Tuning a minibinder against a VOC domain-containing protein

The target was a VOC domain-containing protein, or possibly one domain of it. Its site was built mostly from strands, with hydrophobic and small polar side chains bordered by loops and several acidic residues.

Target sequence: MSLISVEKTITIALSVSDRHASADWYTSMLGFELLYHADEAGWSEVATNTDGVTIGFGEHTKPVPGNSVPVFGIADIEDARSKLEGAGVKFDGPTDVVEGMVKTATFYDPDGNALMLAEDLTGGQ

The starting minibinder had 69 residues and met the site with two helices: QRRLTREERIRRAARRIRRAAEEIIAARRRRRRANGDENADSEDYLEWDRIIALAVIGRLMSAFARRIQ

All structures and outcomes here were computed, and none was measured. Each trial was compared with the parent sequence, meaning the best design up to that point, and every swap was made in the binder.

The first trial, S62Q in helix 2, sharply lowered predicted affinity. Binder Ser62 had hydrogen bonded to target Thr11 and Glu45, while the glutamine variant could not be placed reliably on the target. A longer side chain probably did not fit where the short hydroxyl reached both partners.

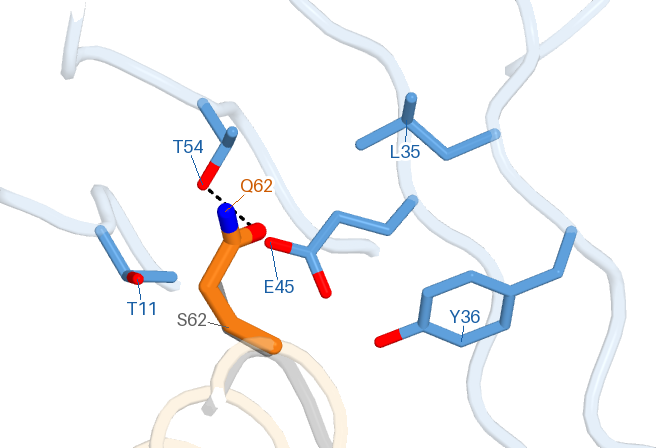
S62Q near target Thr11 and Glu45, with the old side chain gray, the new one orange and target residues blue. Here and below, any dashes link polar atoms that lie close in one sampled model; only those that persist from model to model count as bonds in the text.

With R6W/L60I, predicted affinity fell steeply. Binder Arg6 in helix 1 had grazed target Leu35 and Tyr36, and Leu60 in helix 2 had rested on target Val102. No dependable binding mode remained. The bulky tryptophan or isoleucine's branch near the backbone could have been responsible.

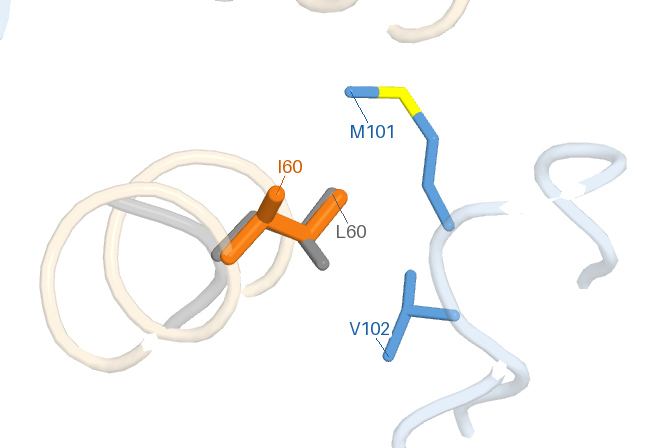
L60I beside target Met101 and Val102.

V56L in helix 2 caused a large drop in predicted affinity. The valine had packed against target Thr104 and Met116. Leucine kept Thr104 but traded Met116 for Val102, and binder Arg50 picked up target His60. Both side chains are hydrophobic, so size and shape probably made the difference.

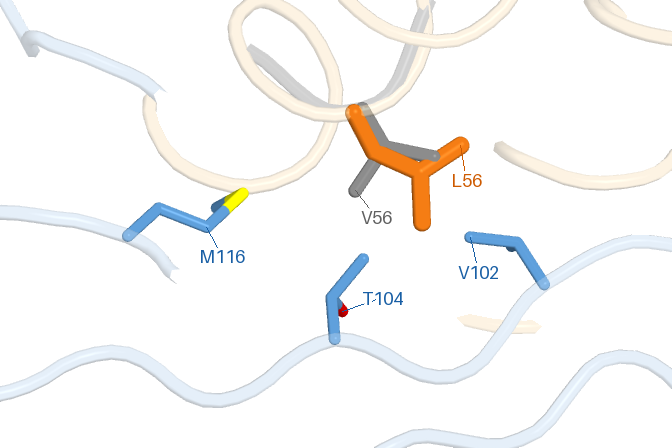
V56L among target Val102, Thr104 and Met116.

R11Y/E47G/A55F also sent predicted affinity far down. In the parent sequence, Arg11 lay against target Glu40, Glu47 hydrogen bonded to target Thr61, and Ala55 sat on target Val69 and Met116. The variant's placement was uncertain. Phenylalanine may have overfilled the alanine's space, but the swaps were not separated.

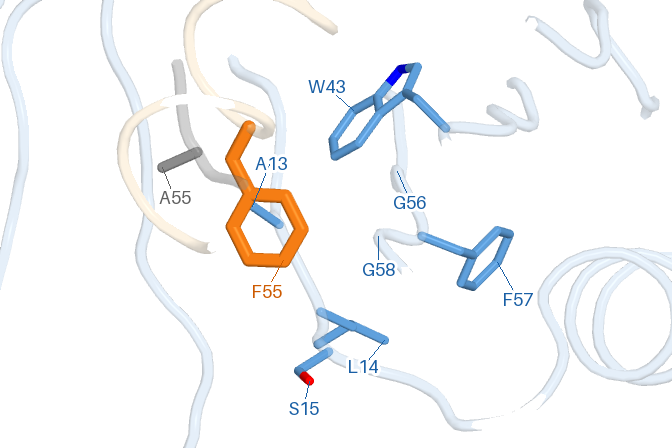
A55F with target Ala13, Ser15 and Trp43.

Predicted affinity dropped heavily with R6V/I52L/L60F. Binder Ile52 in helix 2 had packed against target Thr106 and Met116, and Leu60 against target Val102, while Arg6 made only glancing contact. No convincing complex formed, which suggested that hydrophobicity alone might not be enough at positions 52 and 60.

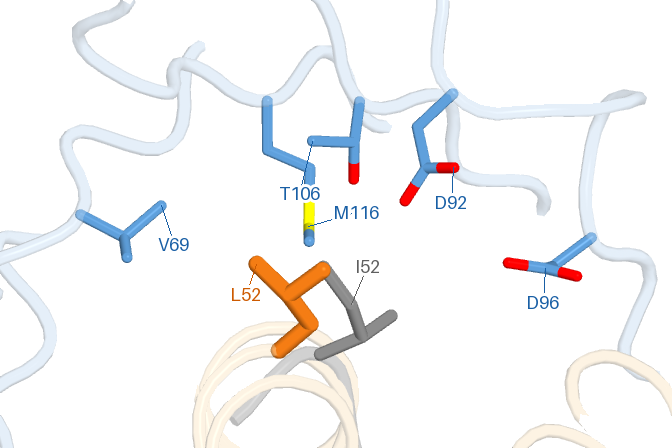
I52L near target Val69, Thr106 and Met116.

R18K/I51V/A55M lowered predicted affinity. Binder Lys18 lost the arginine's hydrogen bond to the backbone of target Glu40, and position 51 moved from target Asn67 to Thr61. Binder Met55 kept the alanine's partners and added target Val71. Further contacts appeared elsewhere, so touching more of the target did not ensure an improvement.

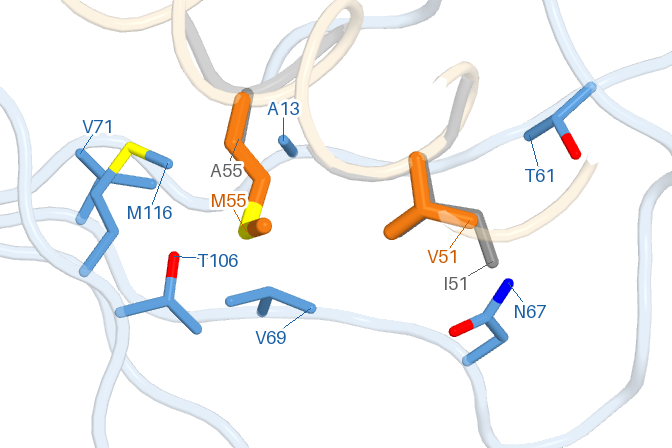
A55M and I51V with target Thr61, Asn67, Val69, Val71 and Met116.

G58A cut predicted affinity severely. Binder Gly58 in helix 2 had only brushed target Thr11 and Trp43, yet alanine left no reliable complex. Alanine usually suits a helix better than glycine, so the likely trouble was a lack of room for its methyl group.

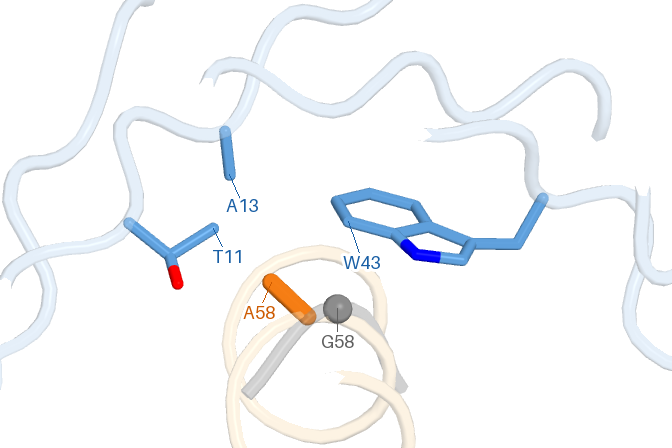
G58A facing target Thr11, Ala13 and Trp43.

R50I/I51K raised predicted affinity and became the parent sequence. Binder Arg50 had skimmed target His60 and Thr61, whereas Ile50 packed against His60. Binder Lys51 kept the contact with target Asn67 and also reached Val69. Nearby, binder Glu43 gained a salt bridge to target Lys62, though binder Glu47 lost its hydrogen bond and Leu54 left target Ser15 and Trp43. Together, the swaps seem to have seated this part of helix 2 better against the target's loops.

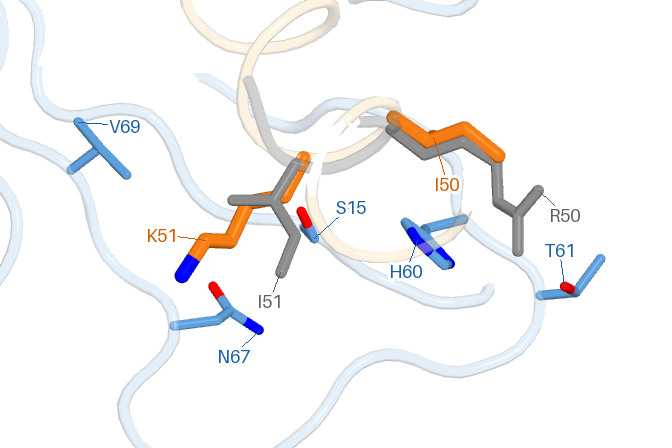
R50I and I51K near target His60, Thr61, Asn67 and Val69.

R31P brought a steep fall in predicted affinity. Binder Arg31 had leaned on target Pro94 and formed a salt bridge with Asp96, and the variant found no trustworthy position. Proline removed the charge and, lacking a backbone NH, probably disturbed helix 1 as well.

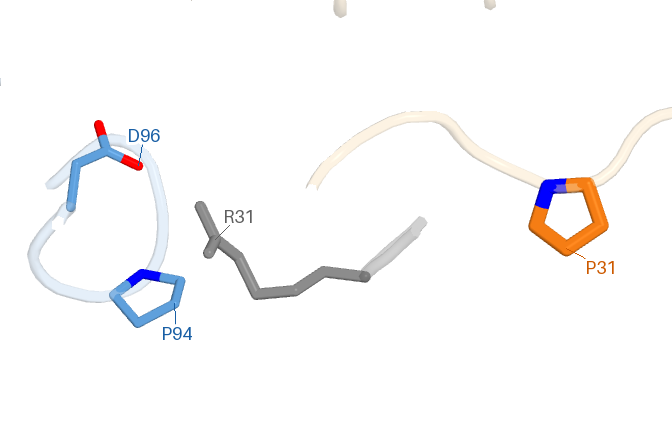
R31P laid onto the earlier design's pose, beside target Pro94 and Asp96.

After R18E/S62G, predicted affinity was far lower. Binder Arg18 had hydrogen bonded to the backbone of target Glu40, and Ser62 to target Thr11 and Glu45. The new complex was too uncertain to read, but charge repulsion near Glu40 and loss of the serine hydroxyl were both plausible causes.

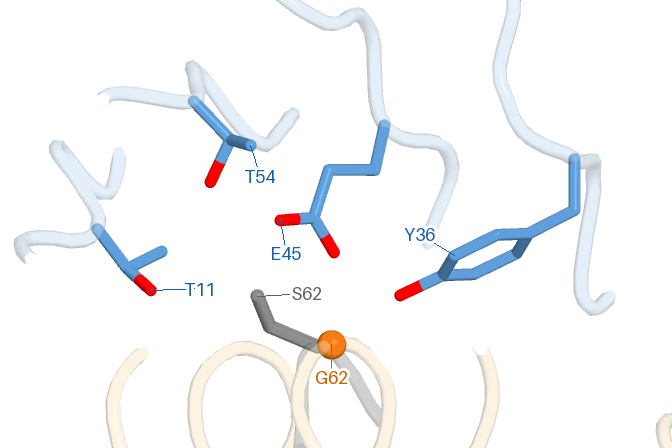
S62G with target Thr11, Tyr36 and Glu45.

E23N in helix 1 greatly reduced predicted affinity. The glutamate had only grazed target Val98, and asparagine made no consistent contact. Binder Ala20, Trp48 and Leu54 lost packing against target Met101, Asp92 and His60, respectively, while binder Arg67 gained a hydrogen bond to target Thr122. The contacts at position 23 did not explain so large a fall.

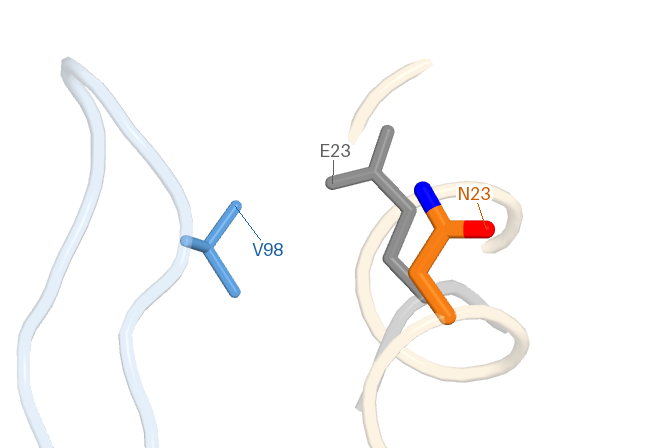
E23N beside target Val98.

Predicted affinity fell with R11M/R28K/I50K. Binder Met11 had less contact with target Glu40 than the arginine had. Binder Lys28 kept the salt bridges to target Asp92 and Asp96 but lost the packing against Asp96, and position 50 shifted from target His60 to Thr61. Binder Arg59 also lost a hydrogen bond to the backbone of target Thr9. Any of these losses could have contributed.

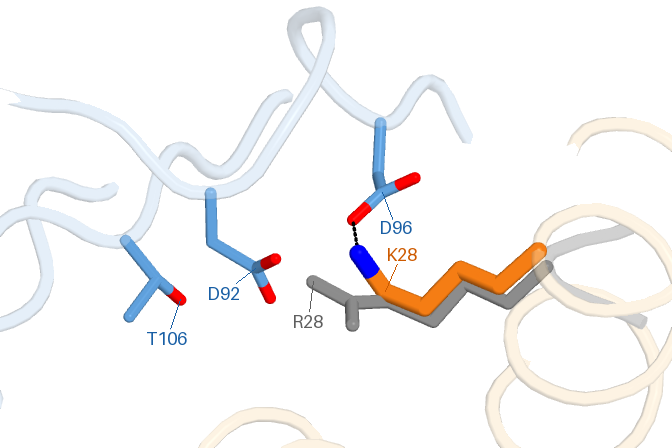
R28K near target Asp92 and Asp96.

L54E in helix 2 increased predicted affinity and was carried forward. Leucine had simply rested on target Gly58 and His60. Glutamate kept that packing and hydrogen bonded to target Ser15 and His60 and to the backbone of Glu59 and His60. Binder Lys51 gained a hydrogen bond to the backbone of target Asn67, although it left Val69 and the binder's contacts with target Lys62 disappeared. This pocket apparently offered hydrogen bond donors that a carboxylate could satisfy and leucine could not.

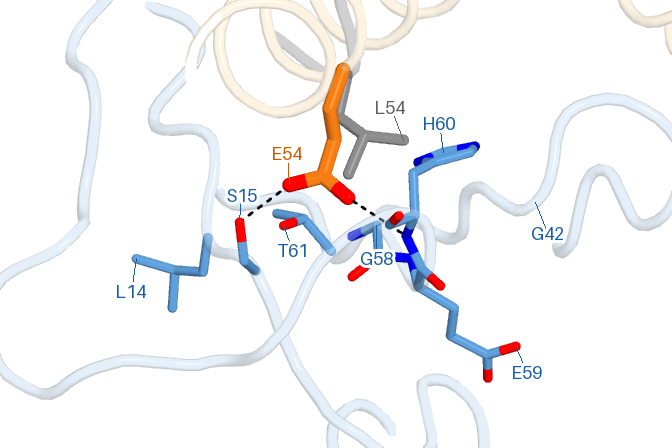
L54E among target Ser15, Gly58, Glu59 and His60.

With A55Q/L60K/M61I, predicted affinity plunged. Binder Ala55 had sat on target Val69 and Met116, Leu60 on target Val102, and Met61 on target Tyr36 and Trp43. The variant had no credible binding mode. Putting polar and charged groups against hydrophobic surfaces was a likely cost, though the isoleucine may also have fitted poorly.

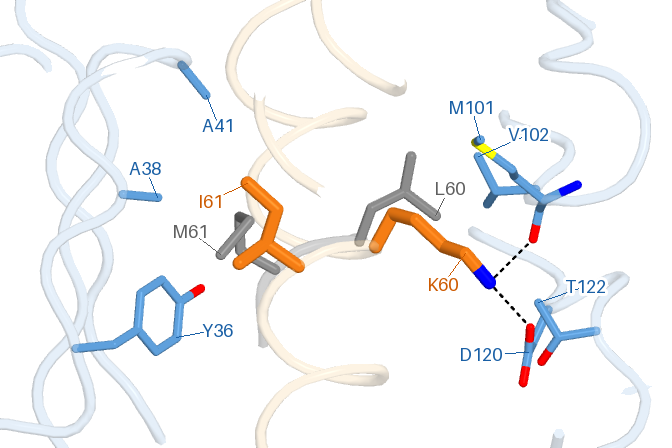
M61I and L60K near target Tyr36, Ala41, Met101 and Val102.

R67S, near the end of helix 2, reduced predicted affinity. Arginine had lain along target Gly124 and Gln125 and hydrogen bonded to their backbone. Serine just brushed Gly124, presumably being too short to hold the target's tail.

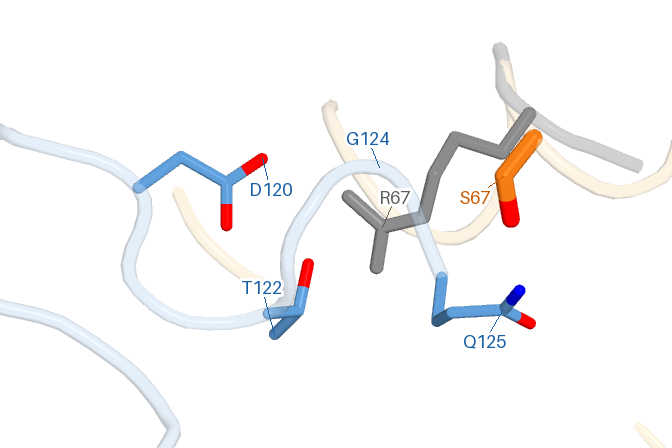
R67S with target Asp120, Gly124 and Gln125.

R18H left predicted affinity about the same and was not kept. In this parent sequence, Arg18 only lightly touched target Glu40 and Ala41. Histidine packed against Ala41, while binder Ile52 lost target Met116 and binder Arg67 lost its hydrogen bond to target Gly124. These changes may have been minor or may have offset each other.

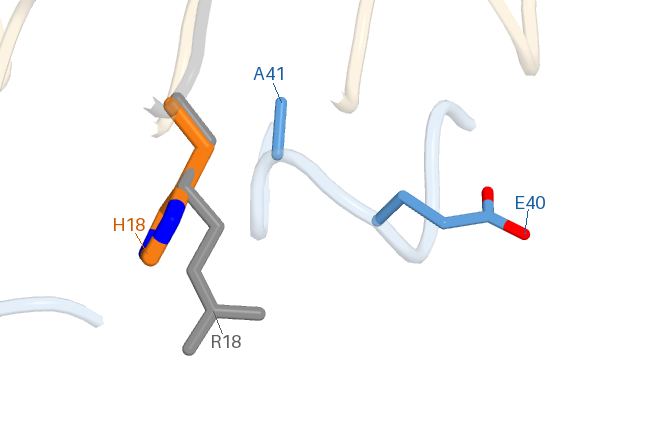
R18H beside target Glu40 and Ala41.

Predicted affinity held steady with E47T, so the parent sequence stayed. Binder Glu47 by then only skimmed target Thr61 and Lys62, and threonine skimmed Thr61 alone. There was apparently little to lose.

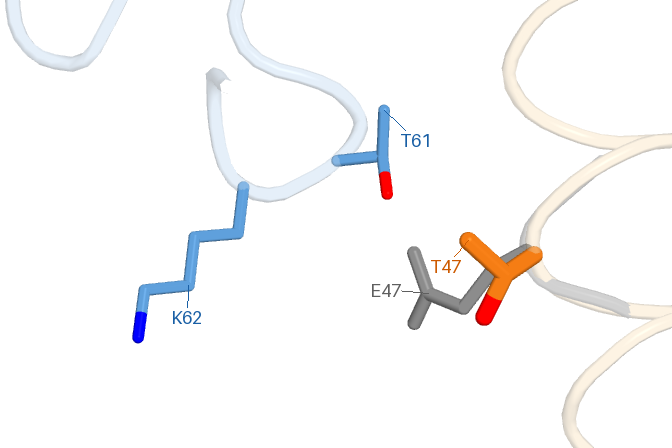
E47T near target Thr61 and Lys62.

Predicted affinity rose with A27Q/A63Q/A65Y, and all three swaps entered the parent sequence. Binder Ala27 and Ala63 had made no consistent target contact. Gln27 hydrogen bonded to the backbone of target Val97, and Gln63 grazed target Thr9. Binder Tyr65 kept the alanine's contact with target Tyr36 and both packed against Leu35 and hydrogen bonded to its backbone. Binder Arg67 gained a salt bridge to target Asp120, while binder Ile10 left target Tyr36. Longer side chains probably helped by reaching free backbone groups, but no single swap could be credited.

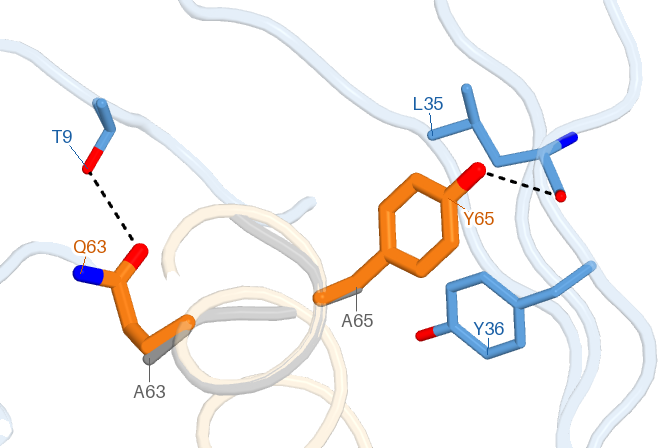
A65Y and A63Q with target Thr9, Leu35 and Tyr36.

Q27M made no real difference to predicted affinity and was not adopted. Methionine gave up the hydrogen bond to target Val97 and hardly touched it, while binder Glu47 regained its bond to target Thr61. The glutamine's hydrogen bond therefore looked dispensable.

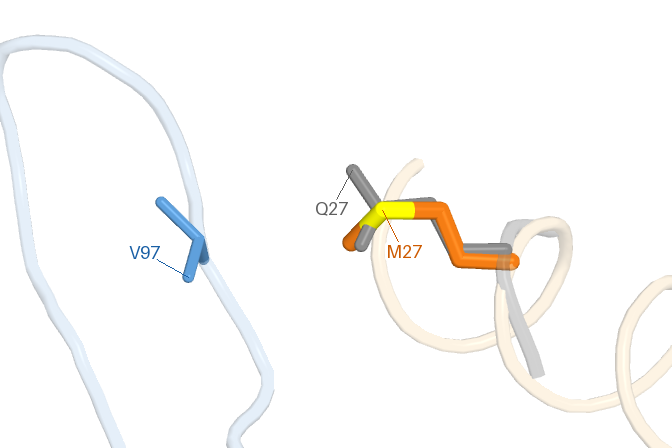
Q27M beside target Val97.

The best design overall carried A27Q/R50I/I51K/L54E/A63Q/A65Y, with a confidently modelled interface and predicted affinity far above that of the start.

Final sequence: QRRLTREERIRRAARRIRRAAEEIIAQRRRRRRANGDENADSEDYLEWDIKIAEAVIGRLMSQFYRRIQ

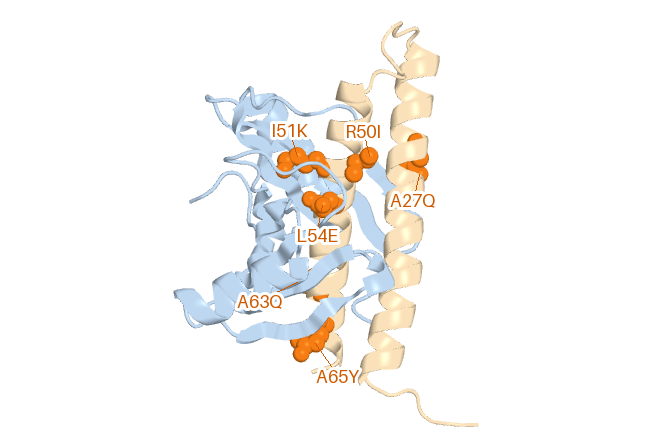
The final complex, with the target pale blue, the binder pale orange and side chains that differ from the start as orange spheres.

The predictions favored a binder whose helix 2 fitted the target's strands closely, with Trp48, Ile52, Val56, Ile57, Leu60 and Met61 supplying hydrophobic packing. Position 58 preferred glycine to alanine, and 56 preferred valine to leucine. Every replacement of Ala55 or Leu60 fared worse, though always alongside other swaps.

Polar parts of the site favored matching binder groups: a carboxylate at 54 for target Ser15 and the His60 loop, a small hydroxyl at 62 for target Thr11 and Glu45, and a long arginine at 67 for the target's tail. Binder Arg59, never varied, hydrogen bonded to target Thr9, Thr11 and Val71, while Arg15, Arg28 and Arg31 in helix 1 paired with the target's acidic residues. Binder Ile50 with Lys51 was favored as a pair, and Tyr65 as part of a group. Positions 18, 27 and 47 tolerated some change. The predictions argued against crowding the close-fitting face of helix 2, shortening Arg67, putting proline at 31, or assuming that a residue with little contact, such as binder Glu23, was free to change.